Antibody variants against a RelE/ParE family toxin

Our target is a bacterial toxin of the RelE/ParE family, from a type II toxin-antitoxin system. The site spans a helical face and the edge of a neighbouring strand, and our binder is an antibody Fv.

Here is the target: MRTHKLKILTSAQRELEEIALVHLGLVGPDSARNITDKSLESLERLKTFPLSGSIPRDRVIREAGYRYVISGKYIGVYRLIGNTVFVYHIVHGATDYPRLLKDLENTPE

And here is the starting design: VH: EVQLVQSGAEVKKPGSSVKVSCKASGGTSSIPAISWVRQAPGQGLEWMGGIDTYRGTTNYAQKFQGRVTITADESTSTAYMELSSLRSEDTAVYYCARPLIYEPYSLYSWGQGTLVTVSS VL: NFMLTQPHSVSESPGKTVTISCTRSSGSISSSYVYWYQQRPGSAPTTVIWRSSFQMSGVPDRFSGSIDSSSNSASLTISGLKTEDEADYYCQSHDKSLNTWVFGGGTKLTVL

Computed backbone of the complex, before any changes:
């Protein structure tokens, strides 16, 4: 079975750190580890099954090849490019991530 | 993108002590843990010990037990490593490093290093 | 109370693939995650692999990490070698029983 590479981009890394900080402050280190482990486990499965994520409803984002995986209240937004799964965002499921992705593509530099 | 900035190089005599500082800046200033790692000239990386800033607990490598003291000052986001009874073998670059919060056994961000030279 | 053993040096030509091993002396390599660090001369180490197989942000796709339980080892594989990959590489893991961080001895990678 083919294994893909998994790359968590800086934006998603920062977002995961922020999620961990919130859980650390509100509950404690075990909660912070548990929630981030669940998110990372869902992303790790994409190394084997990169097309298993949900397809976004937003047409522009869908046609650009973005997908997402759900882990509790959080989603990981990713795209397969070549043999690499790139994770762009790890955010609360209510976040308007299509806007974040469109803003990134429209940023002049 | 937390940066760790360490105090400057030091020249020390055998038998004295050195105290190296490591200040967190940029990004989030809250650091759950700090490790200290040294590297003698031409040698590999050697873990000395660390502090869990959330709990205030410390742990030291057996080799340094009794000679090293690691502390943190949360109000200034600064960690310290003090090594006593210095010998010429303690000449090394001393690094501080912090983990990713969600990967507590990683060493994700590293300070620039502090050269400590122990000579007569 | 385990050691991580790495080859002292490895070399290979640009465009080729190299694998750096990290063998654990006792207990299972899978009992803790393995982290890989790159250190260029005169610089602090930087993390290239975390959680045994995850690439850090900014690390080229040609860097990969893996675990082999049968040889009780971790590996860093660098494909499509470039001259800029010339550096020292360290593996690191956690000793749960002593609560200590254990580094391998380091591997000097030369790209000829």
């Amino acid at each position: 079975m083919r294994t893909h590479k998994l790359k968590i981009l800086t934006s998603a890394q920062r977002e995961l750190e922020e999620i961990a900080l919130v859980h650390l402050g509100l509950v404690g280190p075990d909660s912070a580890r548990n929630i981030t482990d669940k998110s990372l486990e869902s992303l790790e499965r994409l190394k084997t099954f990169p097309l298993s994520g949900s397809i976004p409803r937003d047409r522009v984002i869908r046609e650009a090849g973005y997908r997402y995986v759900i882990s509790g209240k959080y989603i990981g937004v990713y795209r397969l490019i070549g043999n690499t799964v790139f994770v762009y965002h790890i955010v609360h499921g209510a976040t308007d991530y299509p806007r974040l992705l469109k803003d990134l593509e429209n940023t002049p530099e | 993108e937390v940066q760790l900035v360490q105090s400057g190089a030091e020249v020390k005599k055998p038998g004295s002590s050195v105290k190296v500082s490591c200040k967190a800046s940029g990004g989030t200033s809250s650091i759950p843990a700090i490790s200290w790692v040294r590297q003698a000239p031409g040698q590999g990386l050697e873990w000395m010990g660390g502090i869990d800033t959330y709990r205030g607990t410390t742990n030291y490598a057996q080799k340094f037990q009794g000679r090293v003291t690691i502390t943190a000052d949360e109000s200034t986001s600064t960690a310290y490593m003090e090594l006593s009874s210095l010998r010429s073998e303690d000449t090394a670059v001393y690094y501080c490093a912090r983990p990713l919060i969600y990967e507590p056994y990683s060493l994700y961000s590293w300070g620039q290093g502090t050269l400590v030279t122990v000579s007569s | 109370n385990f050691m991580l053993t790495q080859p002292h040096s490895v070399s290979e030509s640009p465009g080729k693939t190299v694998t750096i091993s990290c063998t654990r002396s006792s207990g299972s390599i899978s009992s803790s995650y393995v982290y890989w660090y790159q250190q260029r001369p005169g610089s602090a180490p930087t993390t290239v692999i975390w959680r045994s197989s995850f690439q850090m942000s900014g690390v080229p796709d040609r860097f990969s990490g893996s675990i082999d339980s049968s040889s009780n080892s971790a590996s860093l594989t660098i494909s499509g070698l470039k001259t800029e990959d010339e550096a020292d590489y360290y593996c690191q893991s956690h000793d749960k029983s002593l609560n200590t961080w254990v580094f391998g001895g380091g591997t000097k990678l030369t790209v000829l």

Numbering runs sequentially along each chain, without an antibody scheme. Every structure and outcome we discuss is computed, and none is measured in an experiment.

Let's get our bearings. The target's helices present hydrophobic L16, A20, L21, L24 and L40 among charged E17, R33, D37 and E44, while its strand runs from K5 to I8. The antibody, whose residues we call heavy or light, meets the helices mainly with CDR-H3 and reaches the strand with CDR-L2 and nearby framework. Each variant is built on the running best and compared with it.

1. We begin with heavy T28V, in CDR-H1, which is predicted to be tolerated. Valine has nearly the shape of threonine, with a methyl in place of the hydroxyl. Neither keeps a stable contact with the target here, so there is probably little to gain or lose. The starting design remains the running best.

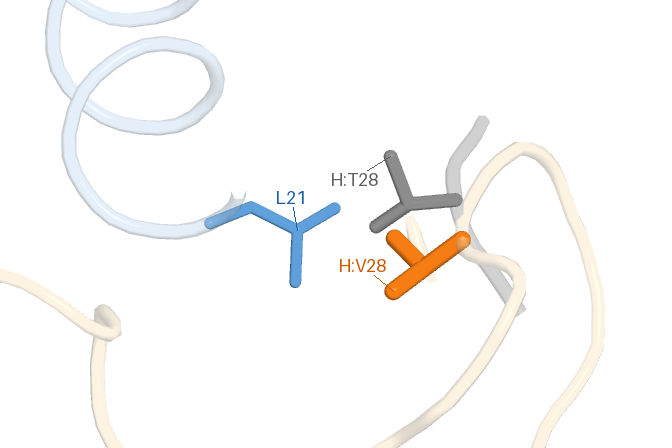
Heavy T28V is shown near target L21, with the old side chain gray, the new one orange and the target's residues blue. In every panel, a dashed line is a polar contact in that particular model; a bond that most other predictions lack is treated as absent in the text.

2. With light W50F+R51N, the modelled interface deteriorates severely. The framework tryptophan lies against target I8 and L40, while the CDR-L2 arginine touches that same leucine and forms a salt bridge with target D37. The variant cannot be placed reliably on the target, so we have no new contacts to read. A smaller ring and a lost charge could each contribute, and we keep neither.

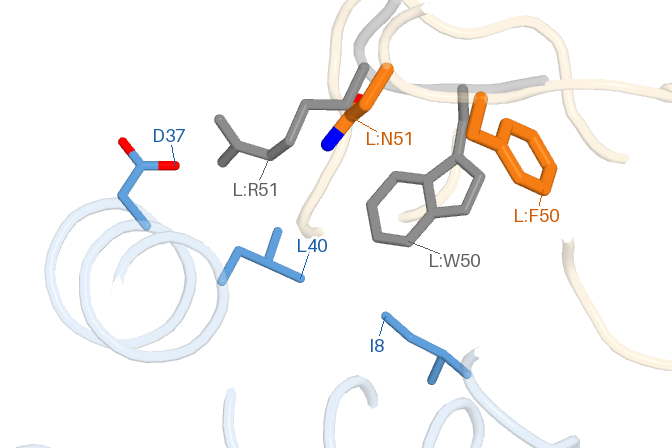
Light W50F+R51N is shown with target I8, D37 and L40.

3. Light F54I+Q55L, in CDR-L2, is predicted to improve binding. Isoleucine keeps the phenylalanine's contacts with target L6, I8 and E44, though not L40. Where glutamine only grazes the strand, leucine rests against target K5 and K7, and its backbone hydrogen bonds to that of L6. Light R51 also gains a salt bridge with target E44, and light S57 reaches target L9. Closer pairing with the strand may be the reason, but we cannot divide the credit. Both replacements enter the running best.

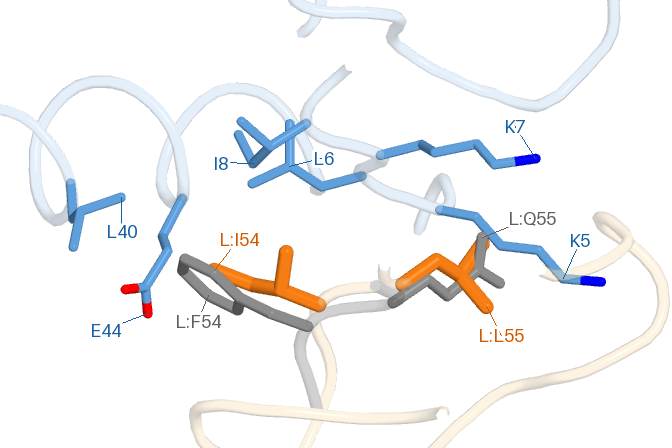
Light F54I+Q55L appears beside target K5 through I8, L40 and E44.

4. Next comes heavy Y54I+Y102W, and predicted binding is about the same. In CDR-H2, isoleucine touches target L24 just as tyrosine does. In CDR-H3, tryptophan retains target L16, E17, T36 and L40, adding a contact with A20 and a hydrogen bond to E17. Meanwhile light W50 loses target I8, so gains and losses may cancel. We leave the pair behind.

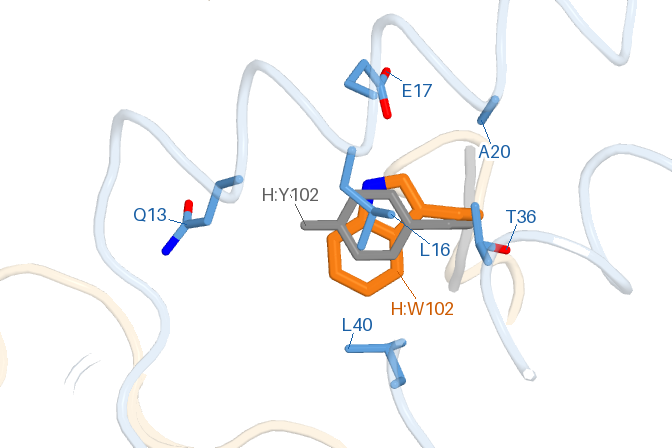
Heavy Y102W is drawn among target Q13, L16, E17, A20, T36 and L40.

5. Heavy Y105D, in CDR-H3, is predicted to be neutral. Tyrosine leans on target R33 and hydrogen bonds to it, whereas aspartate forms a salt bridge with it. Elsewhere, the salt bridge between heavy E1 and target R14 disappears. The charges are complementary, but the exchange seems to be an even one, and the running best stands.

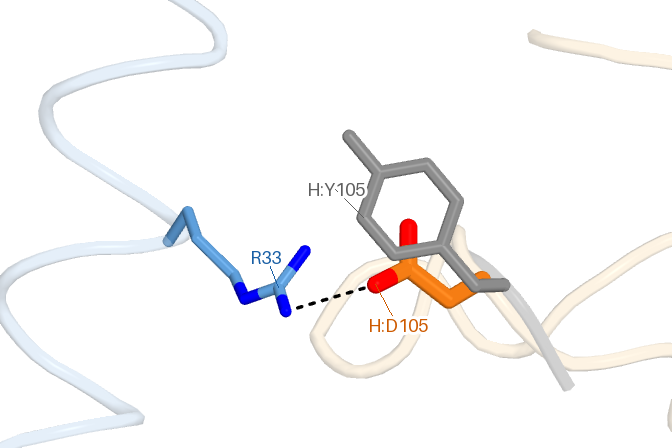
Heavy Y105D is shown beside target R33.

6. Light I54M+M56Y is predicted to impair binding. Methionine at light 54 still meets target L6 and E44 but loses I8. Tyrosine at light 56 only skims the target, much like the residue it replaces. A flexible methionine may fill this hydrophobic spot less well than a branched isoleucine, although either replacement could be responsible. Neither goes forward.

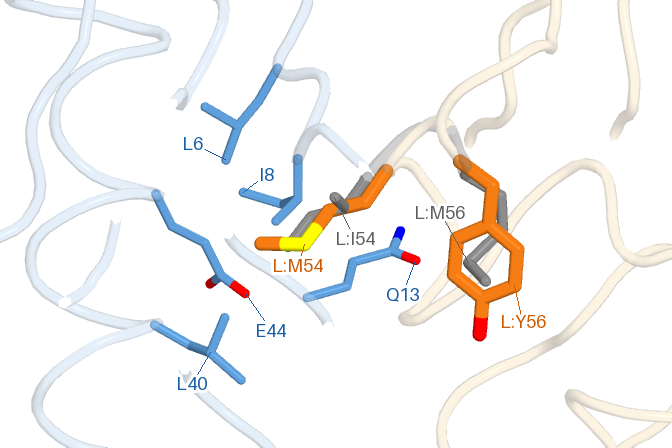
Light I54M+M56Y appears with target L6, I8, Q13, L40 and E44.

7. Heavy Y54V leaves predicted binding essentially unchanged. The tyrosine contacts target L24, and the smaller valine contacts target P29 instead. Both are modest nonpolar contacts, which suggests that this position has no particular need for a ring. The running best keeps its tyrosine.

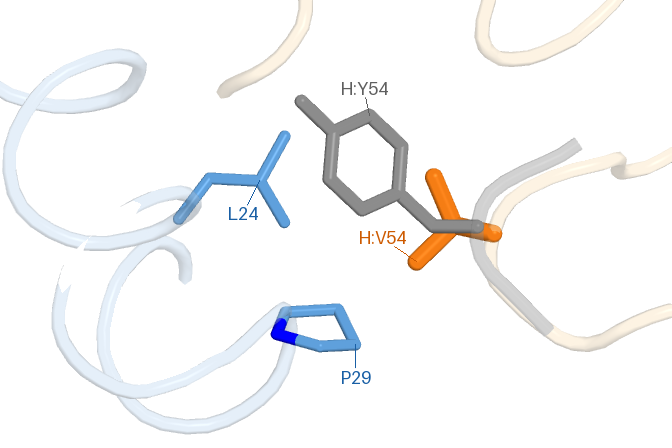
Heavy Y54V is drawn with target L24 and P29.

8. Now take heavy Y105E: the modelled interface improves. Glutamate replaces the tyrosine's contacts with a salt bridge to target R33. Heavy L100 also gains contact with target E17, and heavy Y102 hydrogen bonds to target Q13, although light R51 now sits near the like-charged target R33. Aspartate forms the same bridge without a benefit, so charge alone is not the explanation. Perhaps glutamate's extra reach lets the loop settle more comfortably. This becomes the running best.

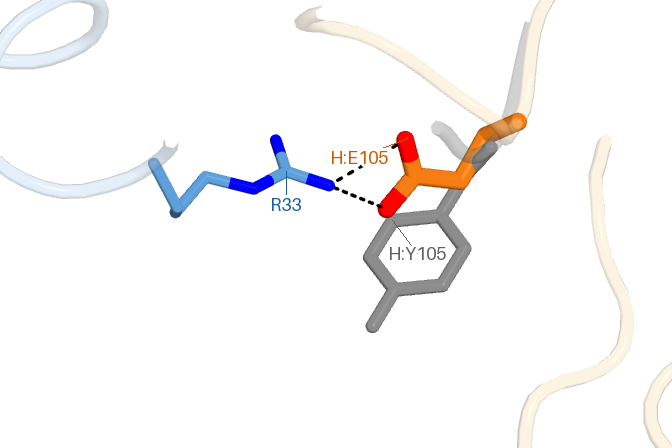
Heavy Y105E is shown next to target R33.

9. Light R51D+S57L is predicted to be highly damaging. In the running best, the arginine bridges to target D37 and E44, and the serine fits against target L9 and T10, hydrogen bonding to the latter. The variant has no dependable bound arrangement, so we can only infer the cause. Aspartate would face acidic partners, and leucine would add bulk while removing a hydroxyl. We discard the pair.

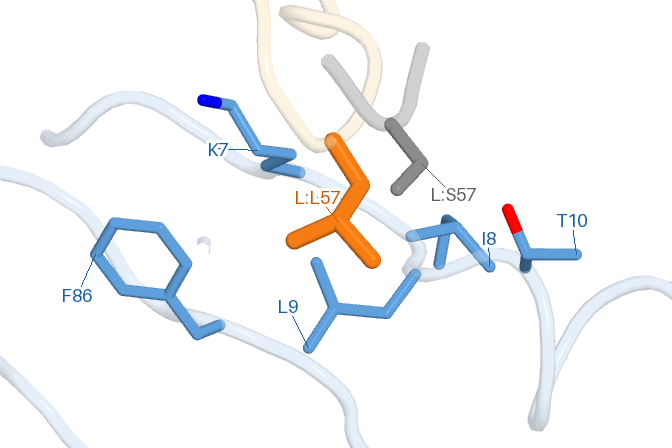
Light S57L is laid onto the earlier design's pose, with target K7, I8, L9, T10 and F86.

10. Light W50V+L55Y is predicted to diminish binding. Valine gives up the tryptophan's contact with target L40 and finds no lasting substitute. Tyrosine keeps target K5 and the backbone bond to L6, but loses the leucine's contact with K7 and its backbone bond to I8. Heavy R55 gains a salt bridge with target D30, apparently too little to offset a looser fit along the light chain. The running best is unchanged.

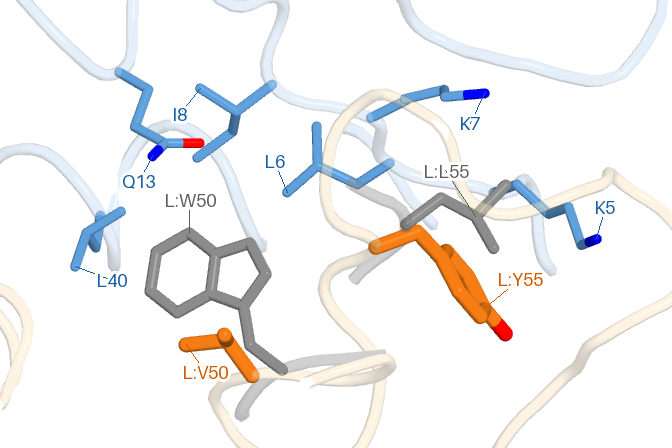
Light W50V+L55Y appears with target K5 through I8, Q13 and L40.

11. Heavy I101F + light I54Y is predicted to be tolerated, with no clear gain. Heavy 101 moves from target E17, A20 and L21 to Q13, L16, E17, T36 and L40, while heavy Y102 loses target L16 and its bond to Q13. The light-chain tyrosine keeps target L6 and I8 and hydrogen bonds to E44 and the backbone of L40. The neighbouring heavy residues may simply be competing for one surface. We carry neither replacement forward.

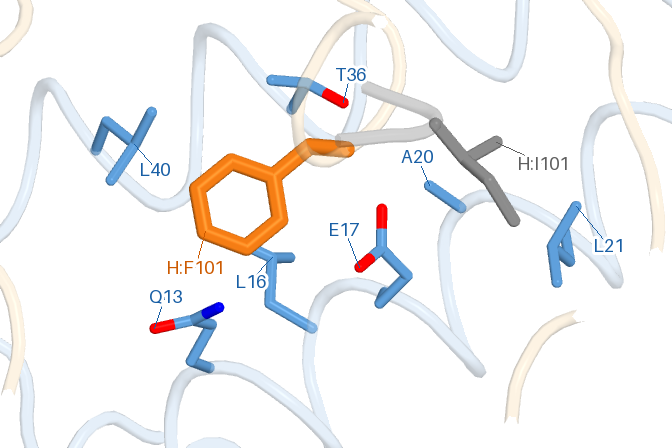
Heavy I101F is drawn among target Q13, L16, E17, A20, L21, T36 and L40.

12. With heavy Y102E + light S53Q, the modelled interface deteriorates sharply. Glutamine preserves the serine's hydrogen bond to target K47. Glutamate, however, loses the tyrosine's contacts with target A20 and L40 and its bond to Q13, and brings a negative charge close to E17. Suspicion therefore falls on the heavy-chain replacement, though this variant does not isolate it. Both are dropped.

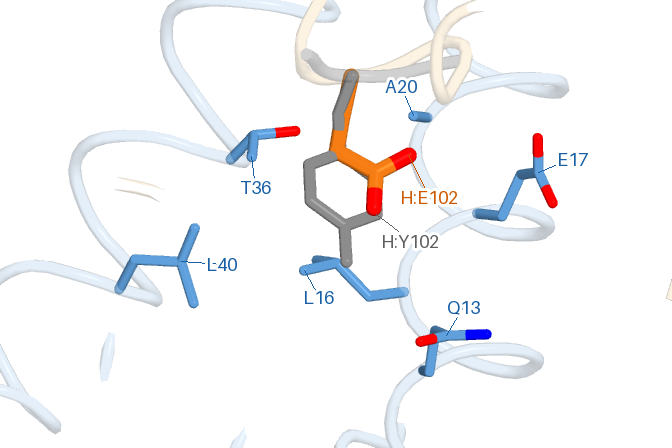
Heavy Y102E is shown with target Q13, L16, E17, A20, T36 and L40.

13. What about heavy Y102R? It is predicted to impair binding greatly. Arginine forms a salt bridge with target E17, but heavy R98 loses its own bridge to that residue, and the tyrosine's contacts with target Q13, A20 and L40 vanish again. Variants with either charge fare badly while the one with tryptophan holds level, so this largely hydrophobic patch seems to prefer an aromatic ring. Tyrosine stays.

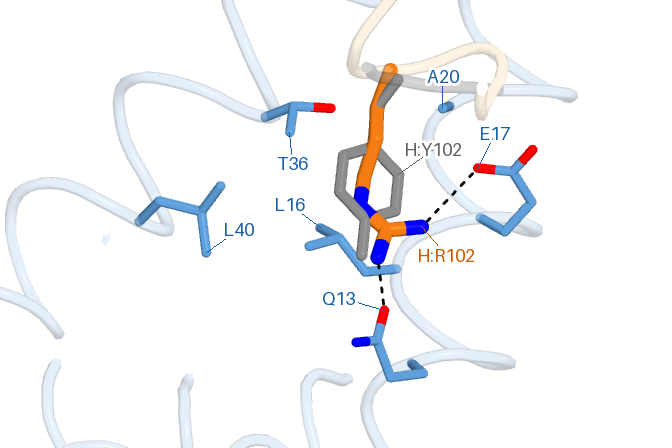
Heavy Y102R appears among target Q13, L16, E17, A20, T36 and L40.

14. Light W101L, in CDR-L3, is predicted to boost binding. Neither side chain makes a persistent contact with the target, so direct contacts do not explain the result. What changes is the heavy chain. Heavy R55 gains target P29 and a salt bridge with D30, heavy L100 reaches target Q13, and heavy I101 leaves target E17 and L21. A smaller residue may give the heavy loops room to rearrange. We adopt this as the running best.

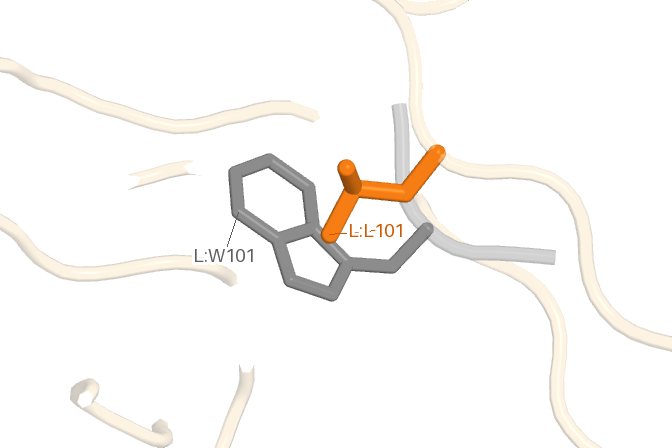
Light W101L is shown with no target residue near enough to draw.

15. Heavy Y54I, now on its own, makes little difference to predicted binding. Isoleucine keeps target L24 and adds P29, and heavy P32 also meets target L24. As with valine, the position appears permissive, and extra contacts need not mean a better design. The running best stays as it is.

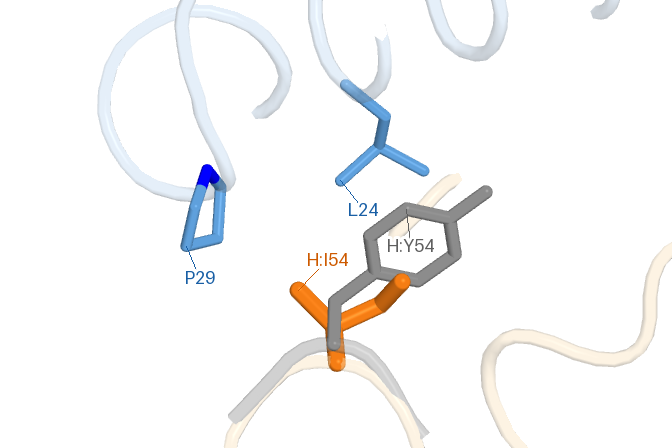
Heavy Y54I is drawn beside target L24 and P29.

16. Light I54R is predicted to be severely damaging. Arginine keeps target L6, reaches L40 and forms a salt bridge with E44, but loses the isoleucine's contact with I8. Heavy R55 also loses its bridge to target D30. The likely lesson is that an ion pair does not repay the cost of placing a charge among hydrophobic side chains. We retain isoleucine.

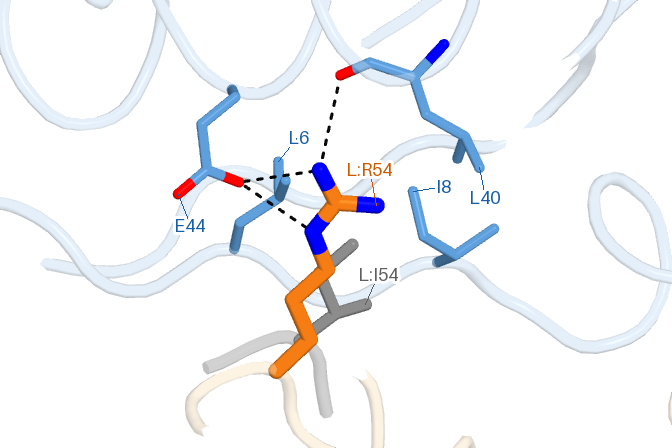
Light I54R appears with target L6, I8, L40 and E44.

17. With heavy E105K + light I54W, the modelled interface deteriorates. Lysine loses the glutamate's salt bridge to target R33, as we would expect of like charges, and finds no stable partner. Tryptophan keeps the isoleucine's contacts, adds target K7, L40, L43 and V87, and hydrogen bonds to E44. Either that wider coverage fails to offset the lost bridge or the bulk has its own cost. Neither replacement is kept.

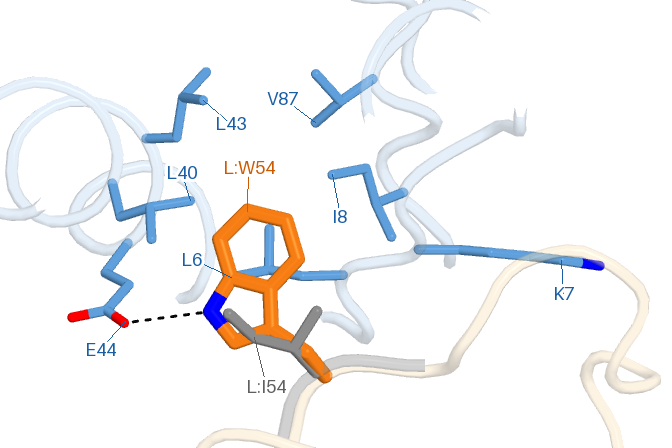
Light I54W is shown among target L6, K7, I8, L40, L43, E44 and V87.

The best design overall is therefore variant 14, which carries heavy Y105E and light F54I+Q55L+W101L. It is predicted to bind far better than the start, and its interface is modelled with confidence.

Here is its sequence: VH: EVQLVQSGAEVKKPGSSVKVSCKASGGTSSIPAISWVRQAPGQGLEWMGGIDTYRGTTNYAQKFQGRVTITADESTSTAYMELSSLRSEDTAVYYCARPLIYEPESLYSWGQGTLVTVSS VL: NFMLTQPHSVSESPGKTVTISCTRSSGSISSSYVYWYQQRPGSAPTTVIWRSSILMSGVPDRFSGSIDSSSNSASLTISGLKTEDEADYYCQSHDKSLNTLVFGGGTKLTVL

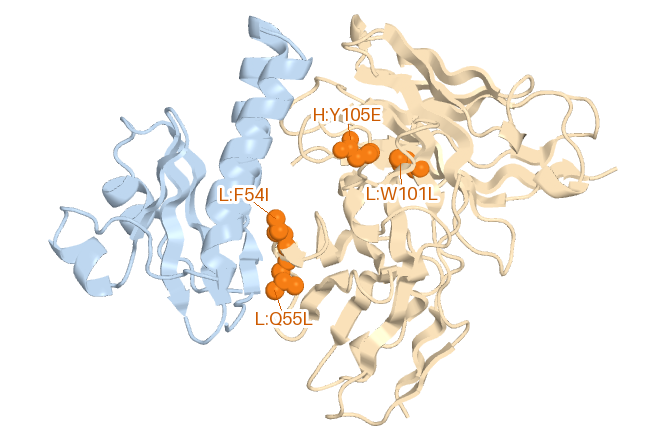
The whole final complex has the target in pale blue and the binder in pale orange, with side chains that differ from the start as orange spheres.

So what does this target want from a binder? Along its strand, the predictions favor backbone pairing, supplied by light L55 and S57 and flanked by light V59 and D61. Beside that, they favor uncharged, hydrophobic cover: light I54 over target L6 and I8, and light W50 over target I8, L16 and L40.

On the helices, they favor nonpolar and aromatic side chains at heavy 101 and 102, although their placement can shift. In the final model, heavy I101 covers target L16, A20 and T36, while heavy Y102 lies over target L24 and P29. Complementary charges surround them: heavy R98 with target E17, heavy R55 with target D30, light R51 with target D37, and heavy E105 with target R33, where glutamate does better than aspartate. Heavy 28 and 54 tolerate the replacements tried, and light 101 favors leucine over tryptophan without a lasting target contact of its own.

The predictions argue against arginine at light 54 and against charge at heavy 102, even when a salt bridge forms. Less certainly, because the evidence comes from paired replacements, they also discourage shrinking light W50, removing the positive charge of light R51, putting bulkier residues at light 55 or 57, and reversing the charge of heavy E105.